Researcher: The target is a DUF427 domain-containing protein from Rhodospirillales, and the binder is a nanobody.

Target sequence: MAAGGVVIADFPERVRTAVCGIVIADSTNTKILREGDYPPVFYFPPEDVRLSEFLTATATRTTCPKKGEASYWTFHLGDTQETDLAWAYPDPIPACAAIKDHIAFYWGRMDVWFVGDKPVSAPPA

Starting nanobody: QLQLVESGGGLVQAGGSMRLSCAASPNVRLFVVGWHRQAPGKQRELVAKIGSDSTDYADSVKGRFTISRDNTKNTVYLQMNSLKVEDTAVYYCAADEQPGIFGYWGQGTQVTVSS

The predicted pose of the binder on its target:
């Protein structure tokens, strides 16, 4: 359902993404979010993300009037890090309840994305 | 991986003009784009930002700098007029997939304003 220019839909195909050789997220239960000027974004259920192994919560907060306050995580692998690579809305506004606690990643900062078995270069239109 | 590419920097005399360009490689549409600058020994600062329906400017550049986009070329521009020596900096293009923190950065282009 659309609410305030944000559209969230279930995405039933398997979505995977990797960084630094690690498949960090793998889900058949993502949401896809579409919002105005921004590219479409996959939101992963937190249980489908390797959160505790590779991601550390940061103090970074941003606020979207249409979605709520975002919290951020930095990726770590040894001495390598990707600062604030991921975000989530732990307490979204009611119109965005479907993505509560779901984890999203900056598309171009990930090494690769798969939809089904196919590597993809852009989020689905 | 997606890379932002700035061009148009160089040496210019105070009072002069210069236009910077920002595009992605591979060439895809840029959504929310900011121009930032970093002078030697200083922190990086946002100078101008463009979304679909809005522009915003730092007070230090208002009236002198204009950010614009050409969606047919997938390119964002920063037109800099009435340049001052204090505008000397490395200028970075940044683009965002999410409100708040810019997720993609270019490598920067040097702008040097001589008196």
């Amino acid at each position: 359902m659309a609410a305030g220019g944000v559209v969230i839909a279930d995405f039933p195909e398997r979505v995977r993404t990797a960084v630094c050789g690690i498949v960090i997220a793998d889900s058949t239960n993502t949401k896809i979010l579409r919002e105005g000027d921004y590219p479409p974004v996959f939101y992963f259920p937190p249980e489908d993300v390797r959160l505790s192994e590779f991601l550390t919560a940061t103090a970074t907060r941003t606020t979207c009037p249409k979605k709520g306050e975002a919290s951020y995580w930095t990726f770590h692998l040894g001495d390598t890090q990707e600062t604030d690579l991921a975000w989530a809305y732990p307490d979204p506004i009611p119109a965005c309840a479907a993505i509560k606690d779901h984890i999203a990643f900056y598309w171009g900062r990930m090494d690769v994305w798969f939809v089904g078995d196919k590597p993809v270069s852009a989020p689905p239109a | 991986q997606l890379q932002l590419v700035e061009s148009g920097g160089g040496l210019v005399q105070a009072g002069g003009s210069m236009r910077l360009s920002c595009a992605a490689s591979p060439n895809v549409r840029l959504f929310v784009v900011g121009w930032h600058r970093q002078a030697p020994g200083k922190q990086r600062e946002l100078v101008a930002k463009i979304g679909s329906d809005s522009t915003d400017y730092a007070d230090s550049v208002k009236g002198r700098f204009t950010i614009s986009r050409d969606n047919t070329k997938n390119t964002v521009y920063l037109q800099m007029n009435s340049l001052k020596v204090e505008d000397t900096a490395v200028y970075y293009c940044a683009a965002d997939e999410q409100p708040g923190i810019f997720g993609y950065w270019g490598q920067g282009t040097q702008v040097t304003v001589s008196s």

What is the site like?

Modeller: It combines the target's loop residues D37, Y38, P39 and Y106, strand residues such as K67 and W87, and a helical stretch from W107 to R109. Numbering runs sequentially along each chain, without an antibody scheme. All structures and binding effects here are predictions, and experiments might disagree.

Researcher: With the starting nanobody as the baseline, what does E97Y+Y104R in CDR3 do?

Modeller: Predicted affinity is lower. An acid becomes aromatic and an aromatic becomes basic, but neither design has a reliable placement, so contacts cannot explain the result.

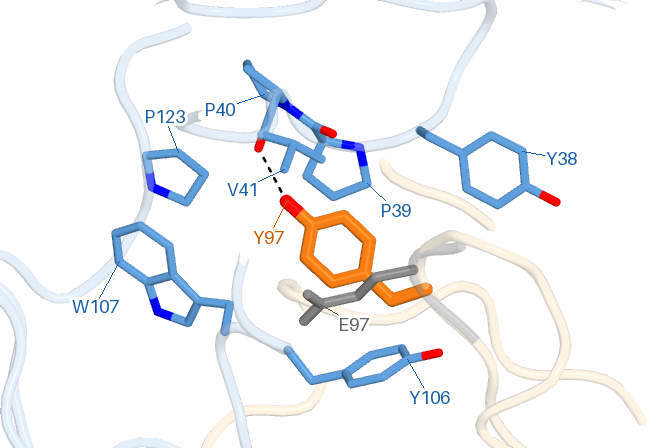
E97Y near target Y38, P39, Y106 and W107, with the old side chain gray, the new one orange and target residues blue. Here and below, any dashes link polar atoms that lie close in one sampled model; the discussion ignores those that don't recur across predictions.

Researcher: And D53S+P99G?

Modeller: This is a better predicted binder and becomes the baseline. A defined pose appears, with S53 in CDR2 hydrogen-bonding to target D37 through backbone and side chain, while G99 only grazes the surface. Removing an acid beside D37 may relieve repulsion, though neither mutation is isolated.

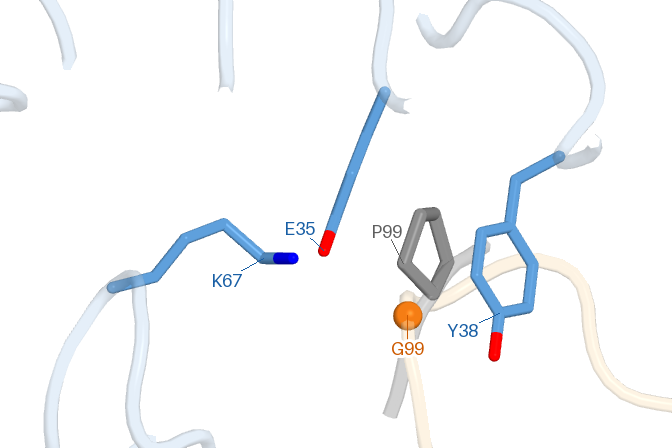
P99G near target E35, Y38 and K67, with the old binder laid onto the new pose.

Researcher: What about F31Y+G99P?

Modeller: It underperforms in silico. F31 in CDR1 only brushes target P39, and G99 lightly touches target E35, Y38, C64 and K67. These faint contacts don't explain why the mutant's placement becomes uncertain.

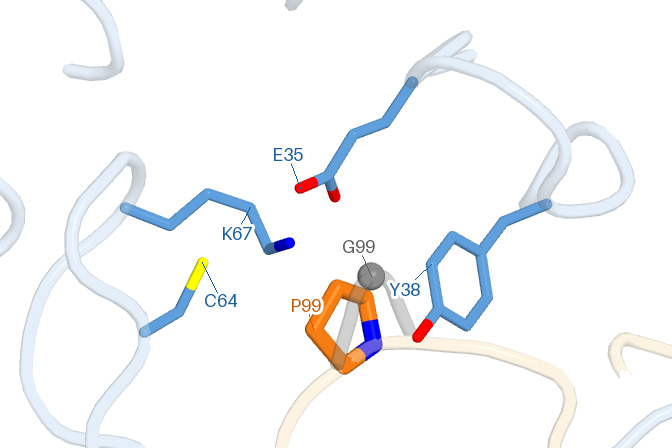
G99P beside target E35, Y38, C64 and K67.

Researcher: How does Q98L+Y104V fare?

Modeller: Predicted binding is much weaker, with no dependable pose. The baseline's Q98 hydrogen-bonds to target Y72 and Y106, while Y104 lies against target Y106, G108 and R109 and bonds to G108's backbone. Leucine and valine side chains cannot form such bonds.

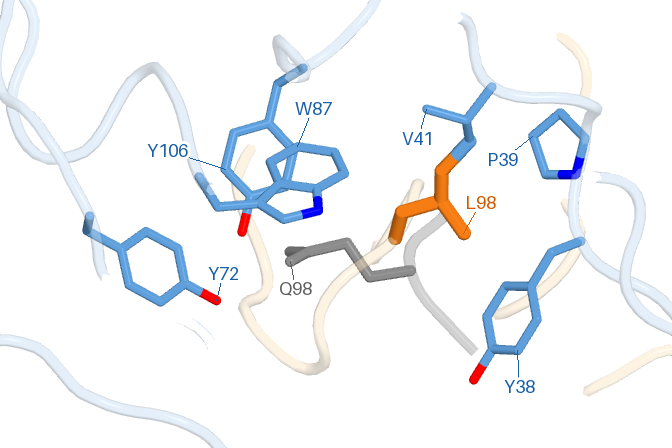
Q98L among target Y72, W87 and Y106.

Researcher: And E97M+G99W?

Modeller: The pair is predicted to be strongly deleterious, and the pose is unresolved. E97 rests against target P39, Y106 and W107, hydrogen-bonding to W107's backbone. Methionine lacks that carboxylate, and tryptophan may crowd the space around position 99.

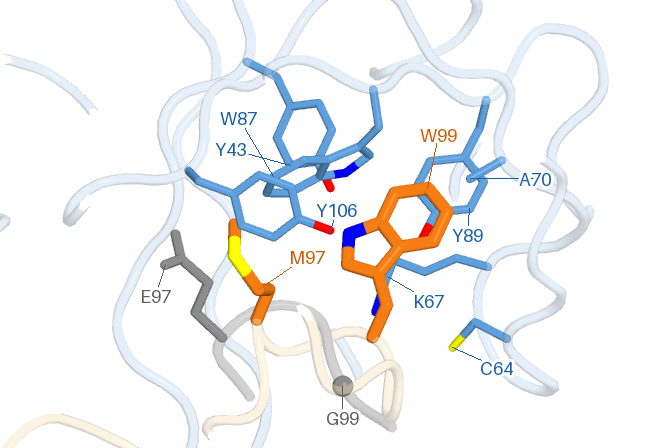
E97M+G99W laid onto the earlier pose, near target K67, W87 and Y106.

Researcher: What happens with E97D+G100R?

Modeller: Predicted affinity is far lower, without a clear binding mode. Aspartate keeps the charge but may not reach target W107's backbone. G100 hydrogen-bonds through its backbone to target Y38, and arginine could distort that part of the loop.

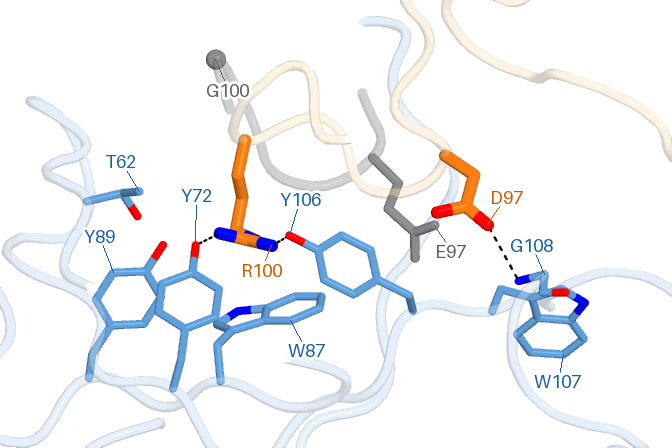
E97D+G100R near target Y72, Y106, W107 and G108.

Researcher: And G100M+Y104F?

Modeller: It is a much poorer predicted binder that cannot be placed reliably. Phenylalanine keeps Y104's ring but lacks the hydroxyl for bonding to target G108, while methionine may disturb G100's backbone bond to target Y38.

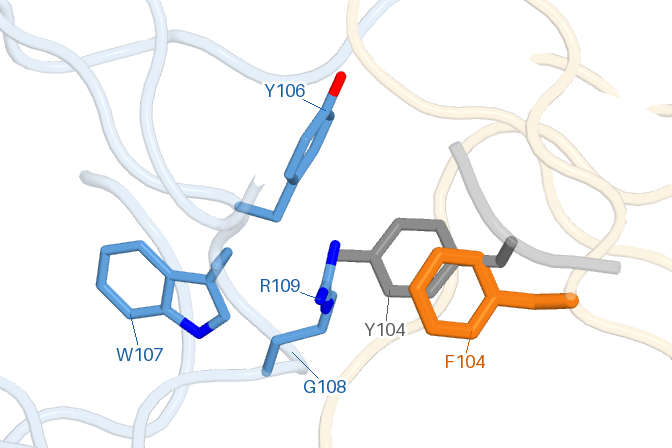
Y104F beside target Y106, G108 and R109.

Researcher: What does F31Y+D96S do?

Modeller: Predicted binding is much stronger, making this the baseline. Y31 skims target W107 and G108 instead of P39. S96 loses aspartate's hydrogen bond to target Y38 but still sits against it. The binder's N27 and E97 gain bonds to the backbones of target S121 and G108, respectively, and L30 meets target P123, although Q98 stops packing against target Y106. Removing a charge beside an aromatic ring may help, but the mutations share the credit.

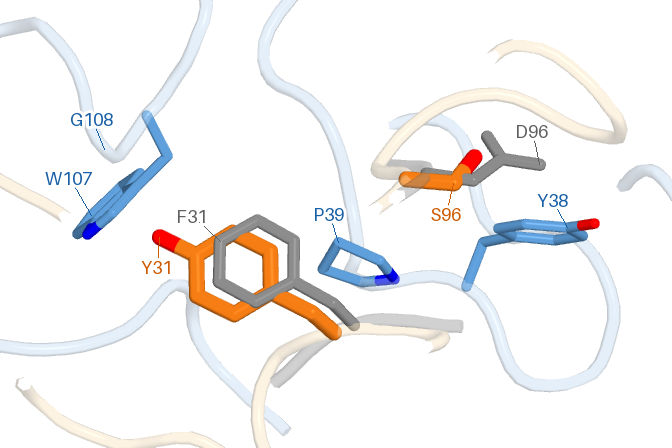
F31Y+D96S near target Y38, P39, W107 and G108.

Researcher: How about E97W+G103F?

Modeller: It underperforms badly in silico and has no trustworthy pose. Tryptophan removes the carboxylate that bonds to the backbone of target W107 and G108. G103 just touches target Y106, so a ring there may not fit.

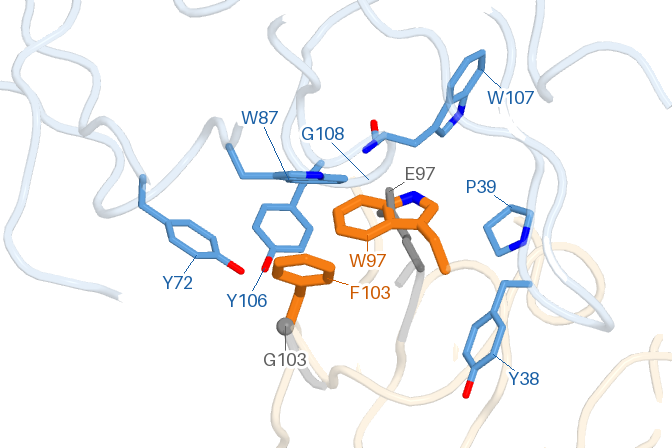
E97W+G103F laid onto the earlier pose, near target Y106, W107 and G108.

Researcher: And E97D+G99P?

Modeller: Predicted affinity is much lower. D97 still contacts target P39 and Y106 but loses both bonds to the target backbone, suggesting that glutamate's reach matters. P99 settles against target E35 and Y38, and Y104 gains a bond to target W107, but L30, S96 and Q98 all lose contacts.

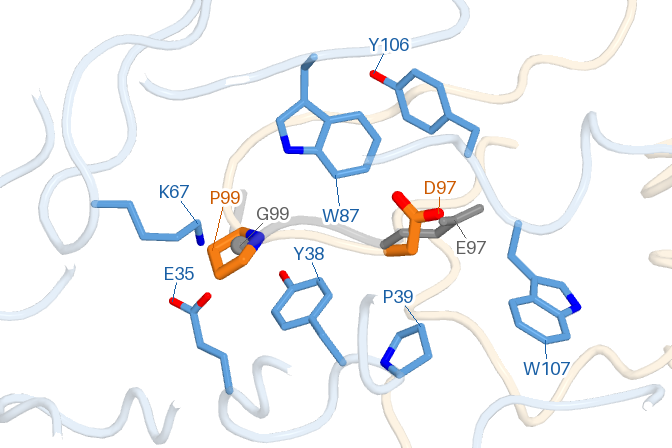
E97D+G99P among target E35, Y38, P39, Y106 and W107.

Researcher: What about S96A+G99P?

Modeller: This mutant outperforms the baseline in silico and replaces it. A96 keeps the packing against target Y38, and P99 rests on target E35 and Y38, which glycine only grazes. Q98 trades hydrogen bonds to target Y72, W87 and Y106 for one to K67. Nonpolar side chains plausibly suit Y38's ring, though G99P also occurs in poorer mutants, so its partners seem to matter.

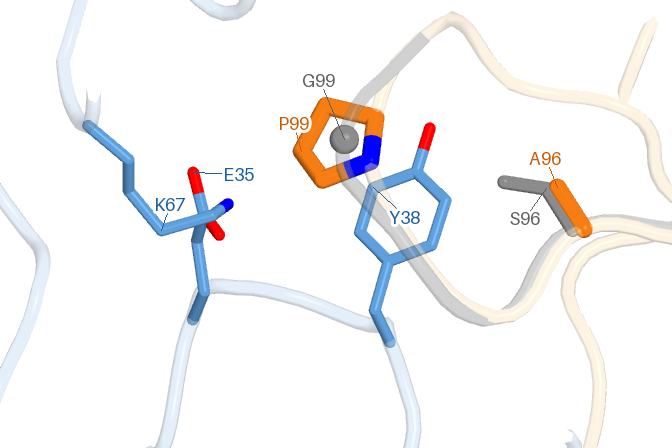
S96A+G99P beside target E35, Y38 and K67.

Researcher: How does E97D+I101P compare?

Modeller: Predicted binding is far weaker, and the placement is uncertain. The shorter acid again risks the bonds to target W107 and G108, while proline may bend the loop where I101 leans on target T62.

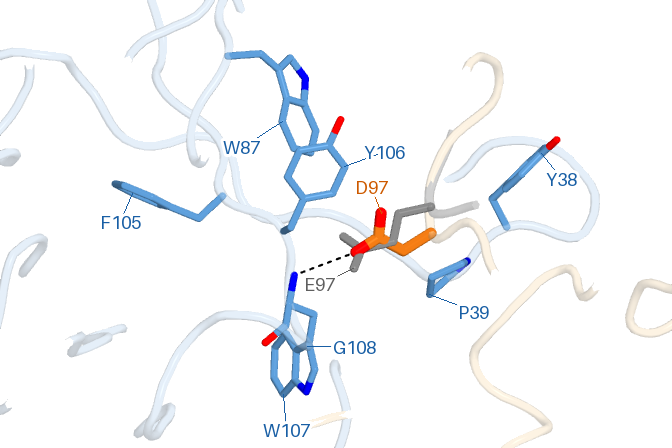
E97D near target P39, Y106, W107 and G108.

Researcher: And I101Y+G103A?

Modeller: It is a far poorer predicted binder. Y101 retains the contact with target T62, and both new side chains meet target Y106. However, position 103 loses its backbone bond to target R109, and Q98 its bond to target K67. Extra packing apparently doesn't compensate.

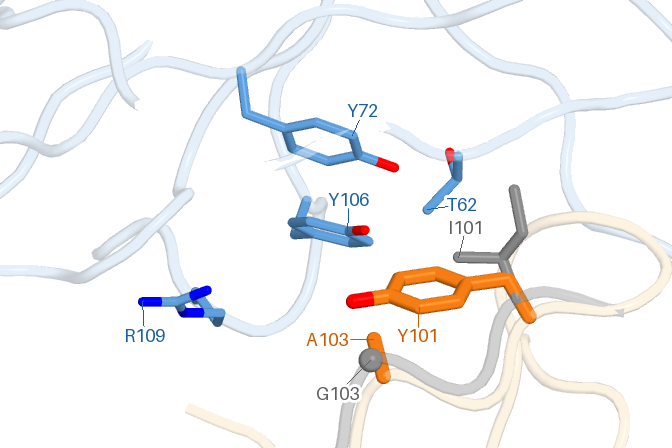
I101Y+G103A near target T62, Y106 and R109.

Researcher: What does S52Y+Y104L do?

Modeller: It is predicted to be highly deleterious. Y52 replaces serine's side-chain bond to target D37 with backbone bonds and packs against target D37, P39 and A125, but L104 keeps none of tyrosine's steady contacts. The pose shifts, and despite gains including a salt bridge from E97 to target R109, the binder's Q1, L2 and L30 lose contacts.

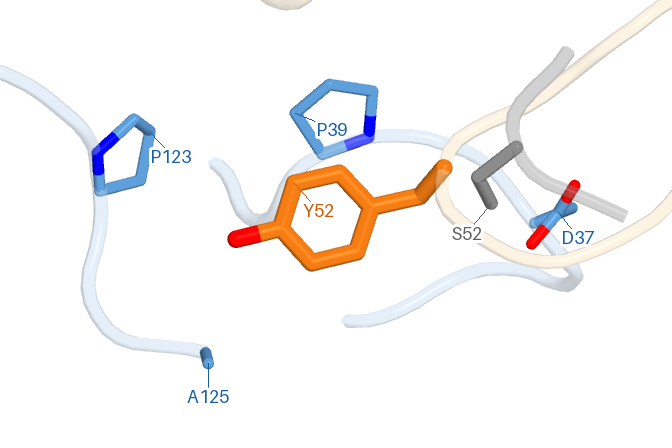
S52Y beside target D37, P39, P123 and A125.

Researcher: And V32L+S52R?

Modeller: Predicted affinity is much lower. V32 touches target D37 and Y38, whereas L32 keeps only Y38. R52 gives up serine's bond to target D37 for one to target G36's backbone, lying against the acid without a salt bridge. Q98 also loses its bond to target K67. Larger residues may fit this loop poorly.

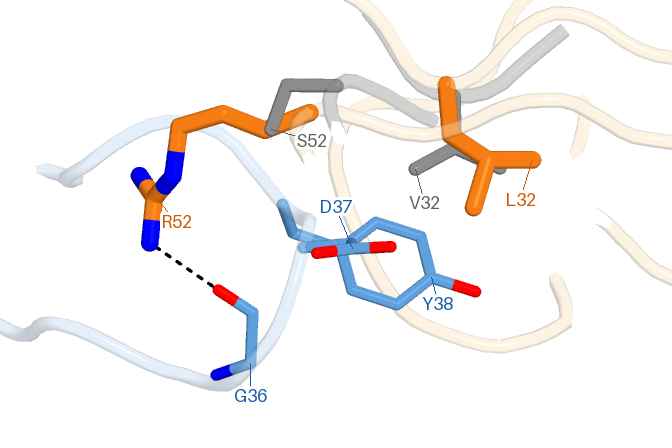
V32L+S52R near target G36, D37 and Y38.

Researcher: How about S54Y+Q98I?

Modeller: The mutant greatly underperforms in silico, with no settled pose. S54 hydrogen-bonds to target D37, and Q98 to target K67 and Y89. Tyrosine may be too large for the first role, and isoleucine lacks the polar group for the second.

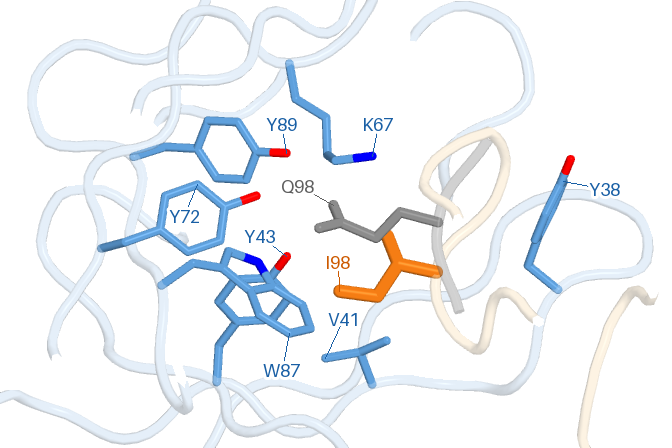
Q98I laid onto the earlier pose, near target K67, W87 and Y89.

Researcher: And S52G+G100E?

Modeller: Predicted binding is much weaker. G52 loses serine's bond to target D37, the backbone bonds from S53 and S54 go too, and L30 leaves target P123. E100 makes no lasting contact where glycine brushes target Y38. S52 may help organize CDR2, though either mutation could be responsible.

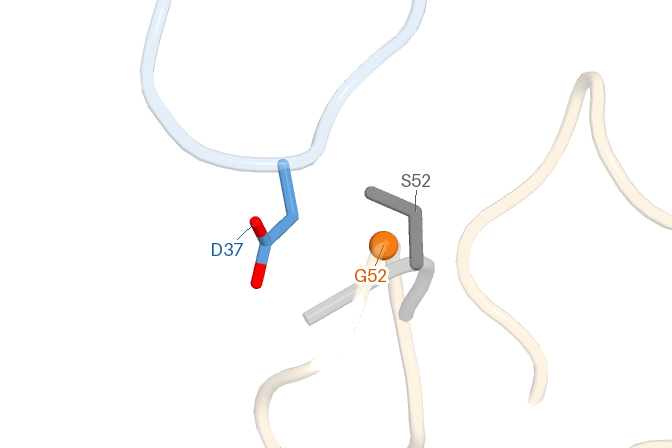
S52G beside target D37.

Researcher: Which design is best overall?

Modeller: The baseline reached with S96A+G99P, a far better predicted binder than the start, with a confidently modelled interface. Its net mutations are F31Y+D53S+D96A, since position 99 is proline again.

Final nanobody: QLQLVESGGGLVQAGGSMRLSCAASPNVRLYVVGWHRQAPGKQRELVAKIGSSSTDYADSVKGRFTISRDNTKNTVYLQMNSLKVEDTAVYYCAAAEQPGIFGYWGQGTQVTVSS

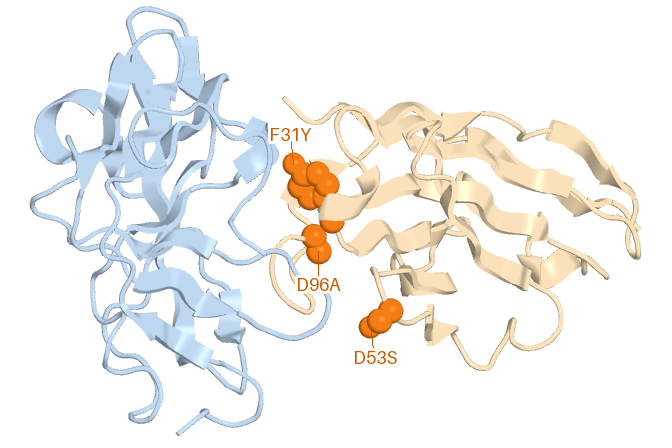
The final complex, with the target pale blue, the binder pale orange and side chains that differ from the start as orange spheres.

Researcher: What does this target want from a binder?

Modeller: The predictions favor small hydrogen-bonding serines at 52 to 54 around target D37, and compact nonpolar V32, A96 and P99 against target Y38. In CDR3, they favor glutamate at 97 to reach the backbone of target W107 and G108, glutamine at 98 for target K67 and Y89, isoleucine at 101 against target T62, and tyrosine at 104, whose ring and hydroxyl both engage the target around G108.

They disfavor acids at 53 and 96, bulk at 52 and 54, a shorter or hydrophobic residue at 97, and replacing the glycines at 100 and 103. Because the mutations come in pairs, each single-position preference remains an inference.